Substitutions in a nanobody against a Helicobacter DUF2443 protein

The target is a DUF2443 domain-containing protein from Helicobacter: MLQRIDQMTQEMENAKLELQIALNLVGLSMQEYIMIKRGAQDLPESVSLWALEEVNQRAEQLKHHLDRLNRLKKELFVF

The starting nanobody, numbered sequentially along its chain: EVQLVESGGGVVQPGRSLRLSCAASGFTIKEYSMHWVRQAPGKGLEWIGNIGFDGKTNYNPSLKSLVTISRDDSTNTLYLQMNSLRAEDTAIYYCARADLNFPDDELTLLFIDSWGKGTLVTVSS

Predicted complex (target, then binder):
Amino acid sequence: MLQRIDQMTQEMENAKLELQIALNLVGLSMQEYIMIKRGAQDLPESVSLWALEEVNQRAEQLKHHLDRLNRLKKELFVF
Amino acid sequence: EVQLVESGGGVVQPGRSLRLSCAASGFTIKEYSMHWVRQAPGKGLEWIGNIGFDGKTNYNPSLKSLVTISRDDSTNTLYLQMNSLRAEDTAIYYCARADLNFPDDELTLLFIDSWGKGTLVTVSS
Repeated sequence: MLQRIDQMTQEMENAKLELQIALNLVGLSMQEYIMIKRGAQDLPESVSLWALEEVNQRAEQLKHHLDRLNRLKKELFVF
Repeated sequence: EVQLVESGGGVVQPGRSLRLSCAASGFTIKEYSMHWVRQAPGKGLEWIGNIGFDGKTNYNPSLKSLVTISRDDSTNTLYLQMNSLRAEDTAIYYCARADLNFPDDELTLLFIDSWGKGTLVTVSS
């Protein structure tokens, strides 16, 4: 159980790093990306829709790992 | 329909206290991680803290001594108590919901799934 949680945490950290790399490549900060996703800020003209989609894919991968960890933690603490 | 409605904002003098409320509807708040986030003029989003589905609170270390988050499950309401308010606390304050219980991380802001419209707090002498 603890080894599985540690492995899932490392996979999540790797996905977090990949997202940060993707953001750096397109010239967006995490704050800017969050505001764009909220619809509170327009996509900068320098960022193509295809470049944004690459960032979106990395964010979805990260969310997948976070969901897995969160679900496991809920199972351990709700019972 | 998920709704989050903040109230309690306004103009207050420095040094005063203020309690913000967030009425939630369409879901049960104790089943989620509930957050307070603020945005000062010209600044980015700043995470204030959360209360998780386990009832534990976590706070931004820079604000920990000034804020308290609580919830009332019977009224489905989230609260933010702010003390010793300063001019730099002027901001729009948002109530937010997430299904993830990862406090104090920029990732929490990224994966918030519902935001309130916000309530403005102006701290002015």

All structures and outcomes here are computed predictions, and none is a measurement.

The first design makes the substitution F111E in the nanobody's CDR3 loop, where F111 rests against target L62, K63 and L66. It is predicted to bind far more weakly than its parent, the starting nanobody, and has no reliable modelled position on the target. Glutamate probably cannot replace a nonpolar ring among leucines, even with a lysine nearby.

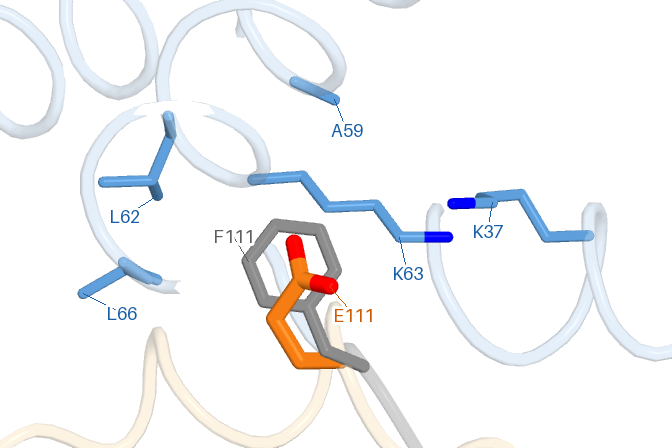
F111E beside target L62, K63 and L66, with the old side chain gray, the new one orange and target residues blue. The close-ups each come from a single predicted structure, whose polar contacts are dashed; only those that persist from model to model count as bonds in the text.

The next design, F102L/F111P, changes that same ring along with CDR3 residue F102, which touches target L66 and L69. Computed binding goes down sharply, and the placement is uncertain. Proline removes the ring and constrains the backbone, a plausible cause, although this pair cannot separate the two effects.

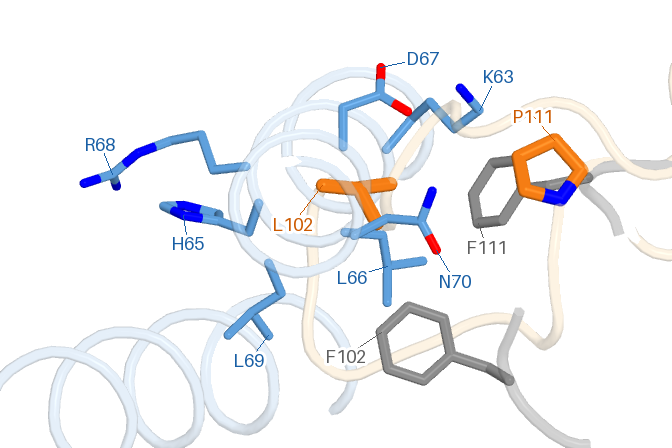
F102L/F111P laid onto the parent's pose, near target K63, L66 and L69.

In L110I/F111Y, the ring gains a hydroxyl, and its neighbor L110, which lies against target M30, Y33 and I34, becomes isoleucine. The pair is predicted to weaken binding and yields no trustworthy contacts. Either a buried hydroxyl or a branch closer to the backbone could spoil a close nonpolar fit.

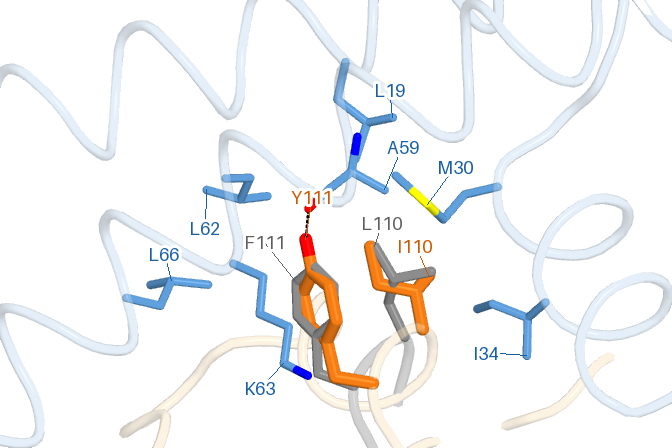
L110I/F111Y with target M30, I34, L62 and L66.

F102Y/L110W alters the nanobody's contact with target L66 and L69 together with its contact at M30, Y33 and I34. It is computed to be strongly unfavorable, with no dependable arrangement of the complex. Tryptophan may be too bulky for the leucine's place, but its effect is not isolated.

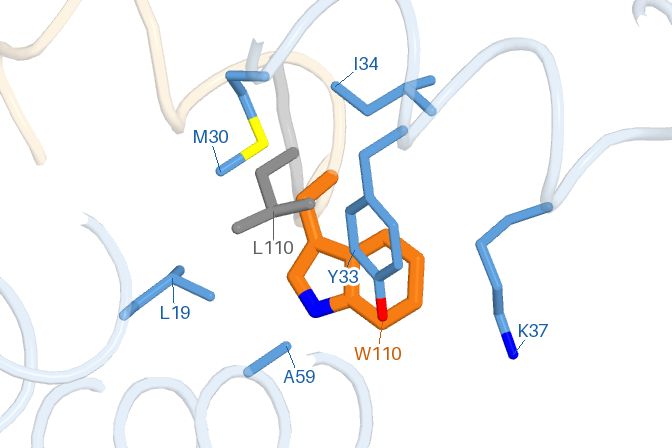
L110W among target M30, Y33, I34 and K37.

D99S/L100V changes an earlier stretch of CDR3. D99 forms a salt bridge with target K63 while sitting near the like-charged D67, and nanobody L100 touches target K63, L66, D67 and N70. This design is predicted to bind more weakly. The serine only grazes K63 and D67, and the valine no longer reaches K63, so reduced contact with that lysine may be the cost.

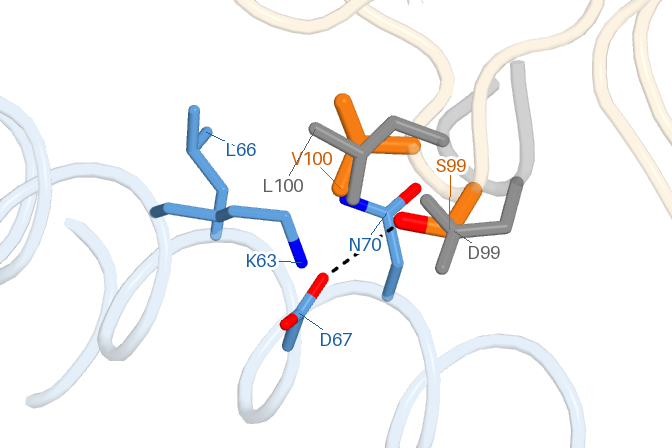
D99S/L100V beside target K63, L66, D67 and N70.

N101V/F102L replaces N101, whose backbone hydrogen-bonds to target N70, and the ring lying on target L66 and L69. Computed binding is about unchanged, and the starting nanobody remains the parent. Valine keeps the bond, as a main-chain interaction allows, and leucine keeps L66. Nanobody D54 gains contact with target F77, while nanobody D99 loses its salt bridge. Tolerance of F102L here points to proline as the main problem in F102L/F111P.

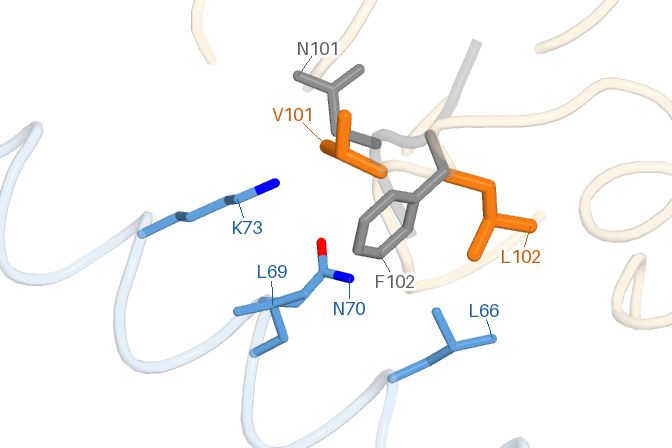
N101V/F102L near target L66, L69 and N70.

F102Y/I112L adds a hydroxyl to the ring on target L66 and L69 and changes I112, a CDR3 residue with no persistent target contact. The design is predicted to bind more tightly and becomes the parent. Y102 touches target L66 but not L69, and nanobody L100 loses its contact with L66. These contacts do not explain the gain, and neither substitution can take sole credit.

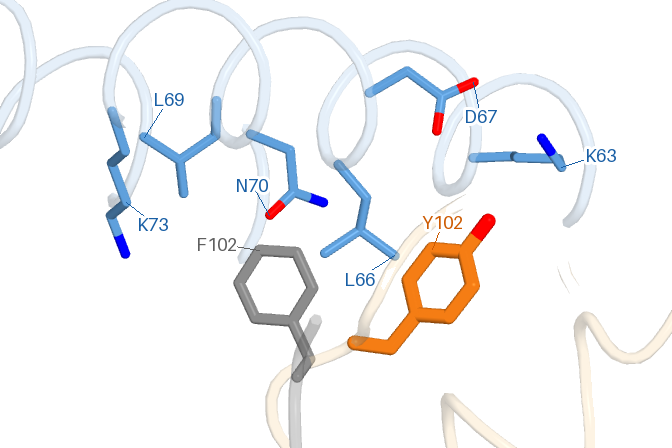
F102Y with target L66, D67, L69 and N70.

K30S/L109I pairs a change at K30 in CDR1, which makes no lasting contact, with one at L109 in CDR3, which brushes target Q31 and I34. Computed binding goes down. I109 settles against I34, but nanobody D99 loses its salt bridge to target K63, and nanobody L100 leaves target N70. A closer local contact may come at the expense of the rest of the loop.

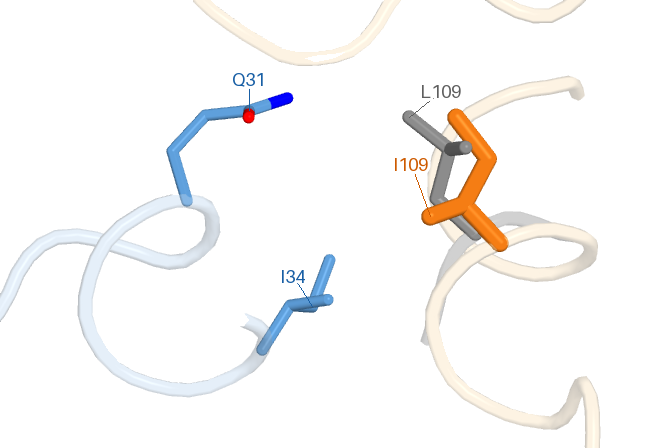
L109I beside target Q31 and I34.

D104W/F111W places two tryptophans in CDR3. In the parent, D104 forms a salt bridge with target K16, and F111 sits against target A59, L62, K63 and L66. The pair is predicted to weaken binding greatly. W104 finds no stable partner, and W111 loses A59. Nanobody Y102 and E106 pick up target K63 and K16, respectively, but the D99 salt bridge goes, as do nanobody L100's contacts with target D67 and N70. Added bulk, lost charge or both probably rearrange the loop.

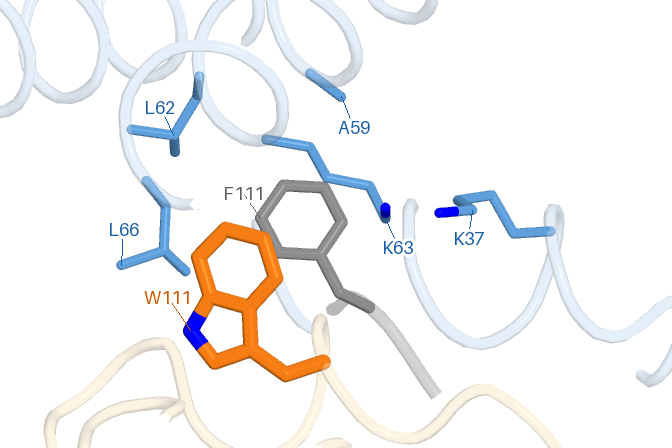
F111W among target A59, L62, K63 and L66.

L100R/F111I replaces the leucine touching target D67 and N70 and the ring touching target A59, L62, K63 and L66. Computed binding falls steeply, and no reliable complex emerges. Arginine could contribute, but every design that replaces F111 has fared worse, suggesting that the site needs phenylalanine's shape as well as its nonpolar character.

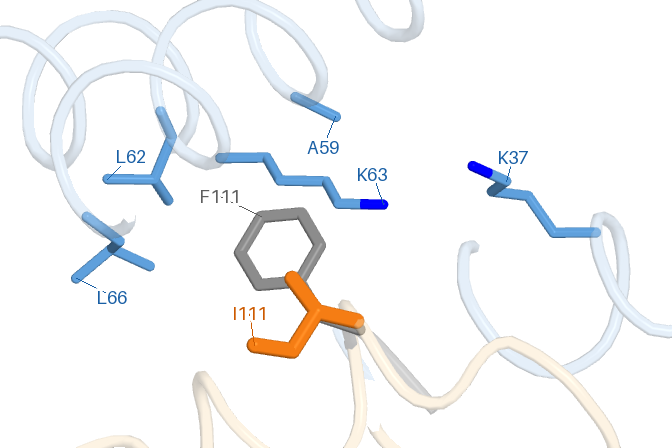
F111I with target A59, L62, K63 and L66.

L100S changes only that leucine against target D67 and N70. It is computed to be favorable and is carried forward. S100 hydrogen-bonds to target N70, and nanobody Y102 gains a hydrogen bond to target K63. A polar side chain likely suits this aspartate and asparagine surface better than leucine, which covers polar groups without offering them a partner.

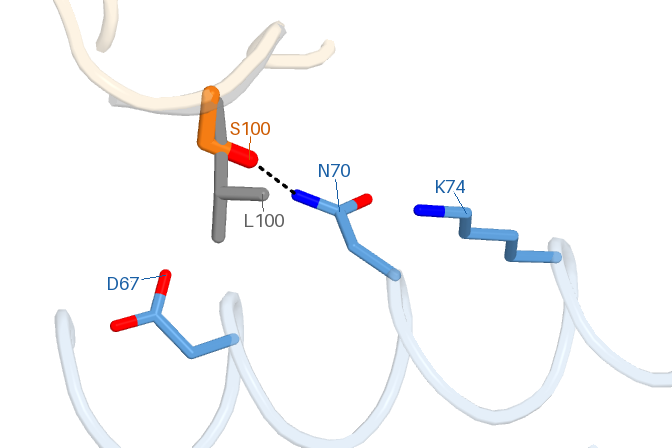
L100S near target D67, N70 and K74.

L109I now appears alone on the new parent, where L109 still makes only glancing contact with target Q31 and I34. The design is predicted to bind more weakly. Isoleucine again rests on I34, and nanobody Y102 gains a hydrogen bond to target D67, but nanobody P103 loses target L66. This time the loss belongs to L109I, perhaps because branching next to the backbone shifts the loop.

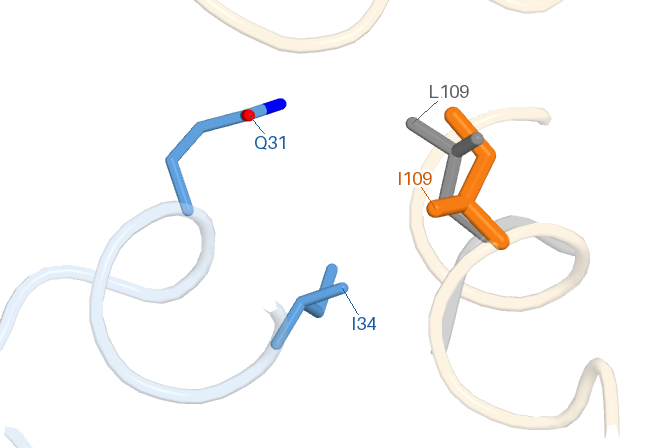
L109I next to target Q31 and I34.

N101S/P103D changes the CDR3 residue whose backbone bonds to target N70 and the proline resting on target L66. Computed binding goes up, making this design the parent. S101 retains the backbone bond, and D103 forms a salt bridge with target K73. Nanobody Y102 adds a hydrogen bond to target D67 and contact with N70, while framework L45 reaches target I34. The new charge pair is an appealing explanation, though the serine or a freer backbone could also matter.

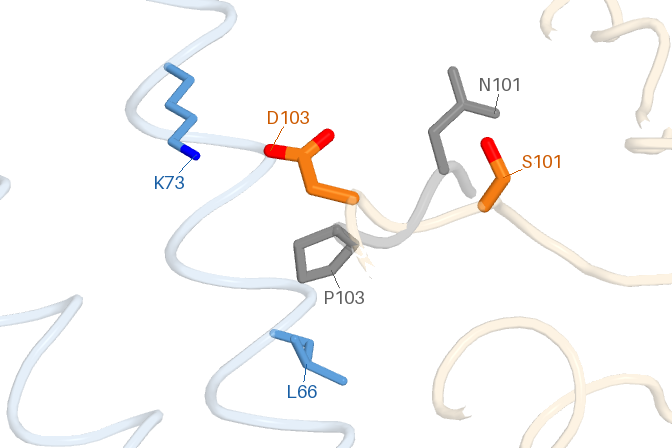
N101S/P103D with target L66 and K73.

S100E lengthens and charges a side chain that, in this parent, only skims target N70. Predicted binding stays about level, so serine is kept. Glutamate makes a hydrogen bond to N70 and a salt bridge with target K74. The cost of stripping water from a flexible, charged side chain and holding it still may cancel their benefit.

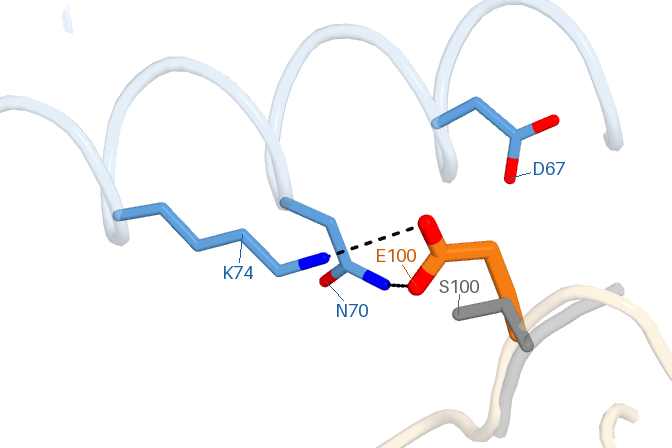
S100E beside target D67, N70 and K74.

Y102I removes the ring that lies on target L66 and N70 and the hydrogen bond to target D67. The substitution is computed to be unfavorable. Isoleucine hardly reaches L66, nanobody S101 loses its backbone bond to N70, and nanobody L107 comes off L66. Since leucine is tolerated here in an earlier design, the cause may be isoleucine's branching or the loss of tyrosine's added contacts, rather than a strict need for a ring.

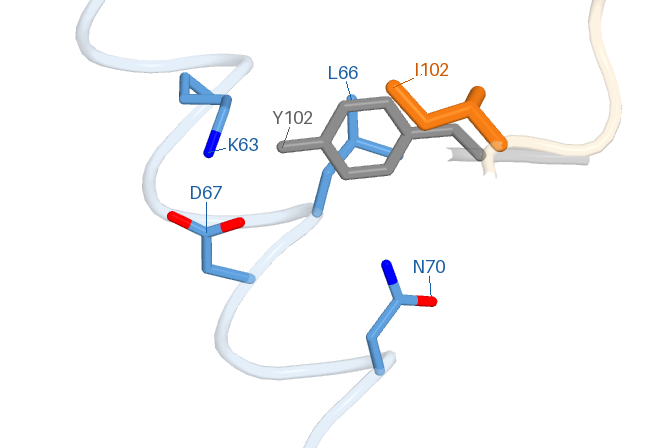
Y102I near target L66, D67 and N70.

L107D/L109M changes two CDR3 leucines: L107 lies against target K16 and L66, and L109 lightly touches target Q31 and I34. The design is predicted to bind much more weakly, and its placement is too uncertain to read contacts. L107 probably uses the hydrocarbon stem of K16 as part of a nonpolar surface, which aspartate would suit poorly, although methionine may share the blame.

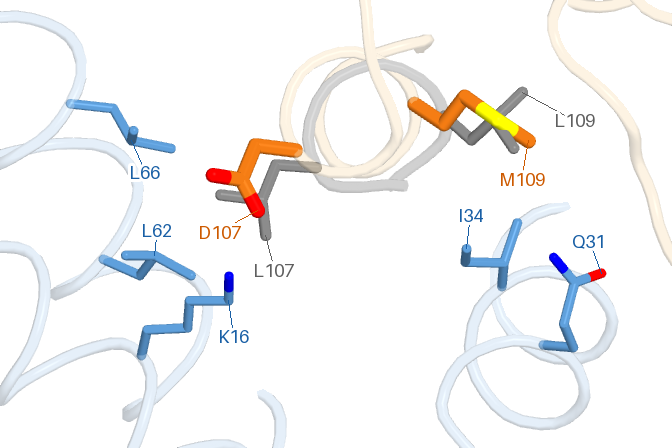
L107D/L109M laid onto the parent's pose, near target K16, Q31, I34 and L66.

The best design overall carries L100S/N101S/F102Y/P103D/I112L. It is predicted to bind far more tightly than the starting nanobody, with a confidently modelled interface.

Its sequence is: EVQLVESGGGVVQPGRSLRLSCAASGFTIKEYSMHWVRQAPGKGLEWIGNIGFDGKTNYNPSLKSLVTISRDDSTNTLYLQMNSLRAEDTAIYYCARADSSYDDDELTLLFLDSWGKGTLVTVSS

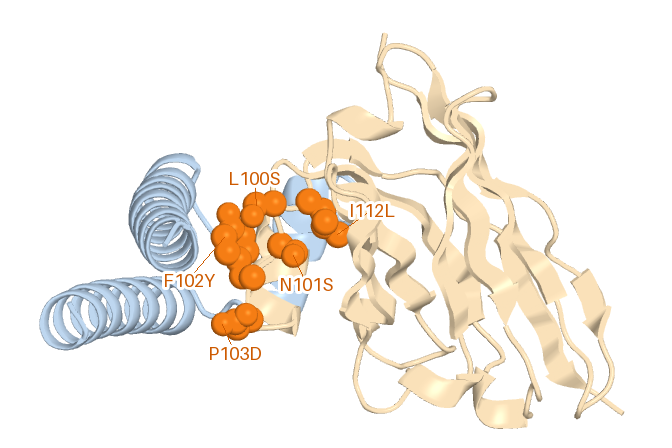
The final complex, with the target pale blue, the nanobody pale orange and side chains that differ from the start as orange spheres.

Against this helical site, the predictions favor a CDR3 with a nonpolar core: F111 on target A59, K63 and L66, L110 on target M30, Y33, I34 and K37, and L107 on target K16 and L66. Framework L45 and W115, neither of them varied, extend the interface to target Q31, I34, M35 and R38.

Around that core, the predictions favor polar partners. Nanobody position 100 takes serine or glutamate, and position 101 accepts several side chains while its backbone holds target N70. Tyrosine at 102 combines packing on target L66 with a hydrogen bond to D67, and aspartates at 103 and 104 meet target K73 and K16.

The predictions disfavor isoleucine at nanobody positions 102 and 109, and every design that replaces F111, L110 or L107, although most of that core evidence comes from paired substitutions. An added contact does not by itself improve computed binding, so each one has to be weighed against what the rest of the loop gives up.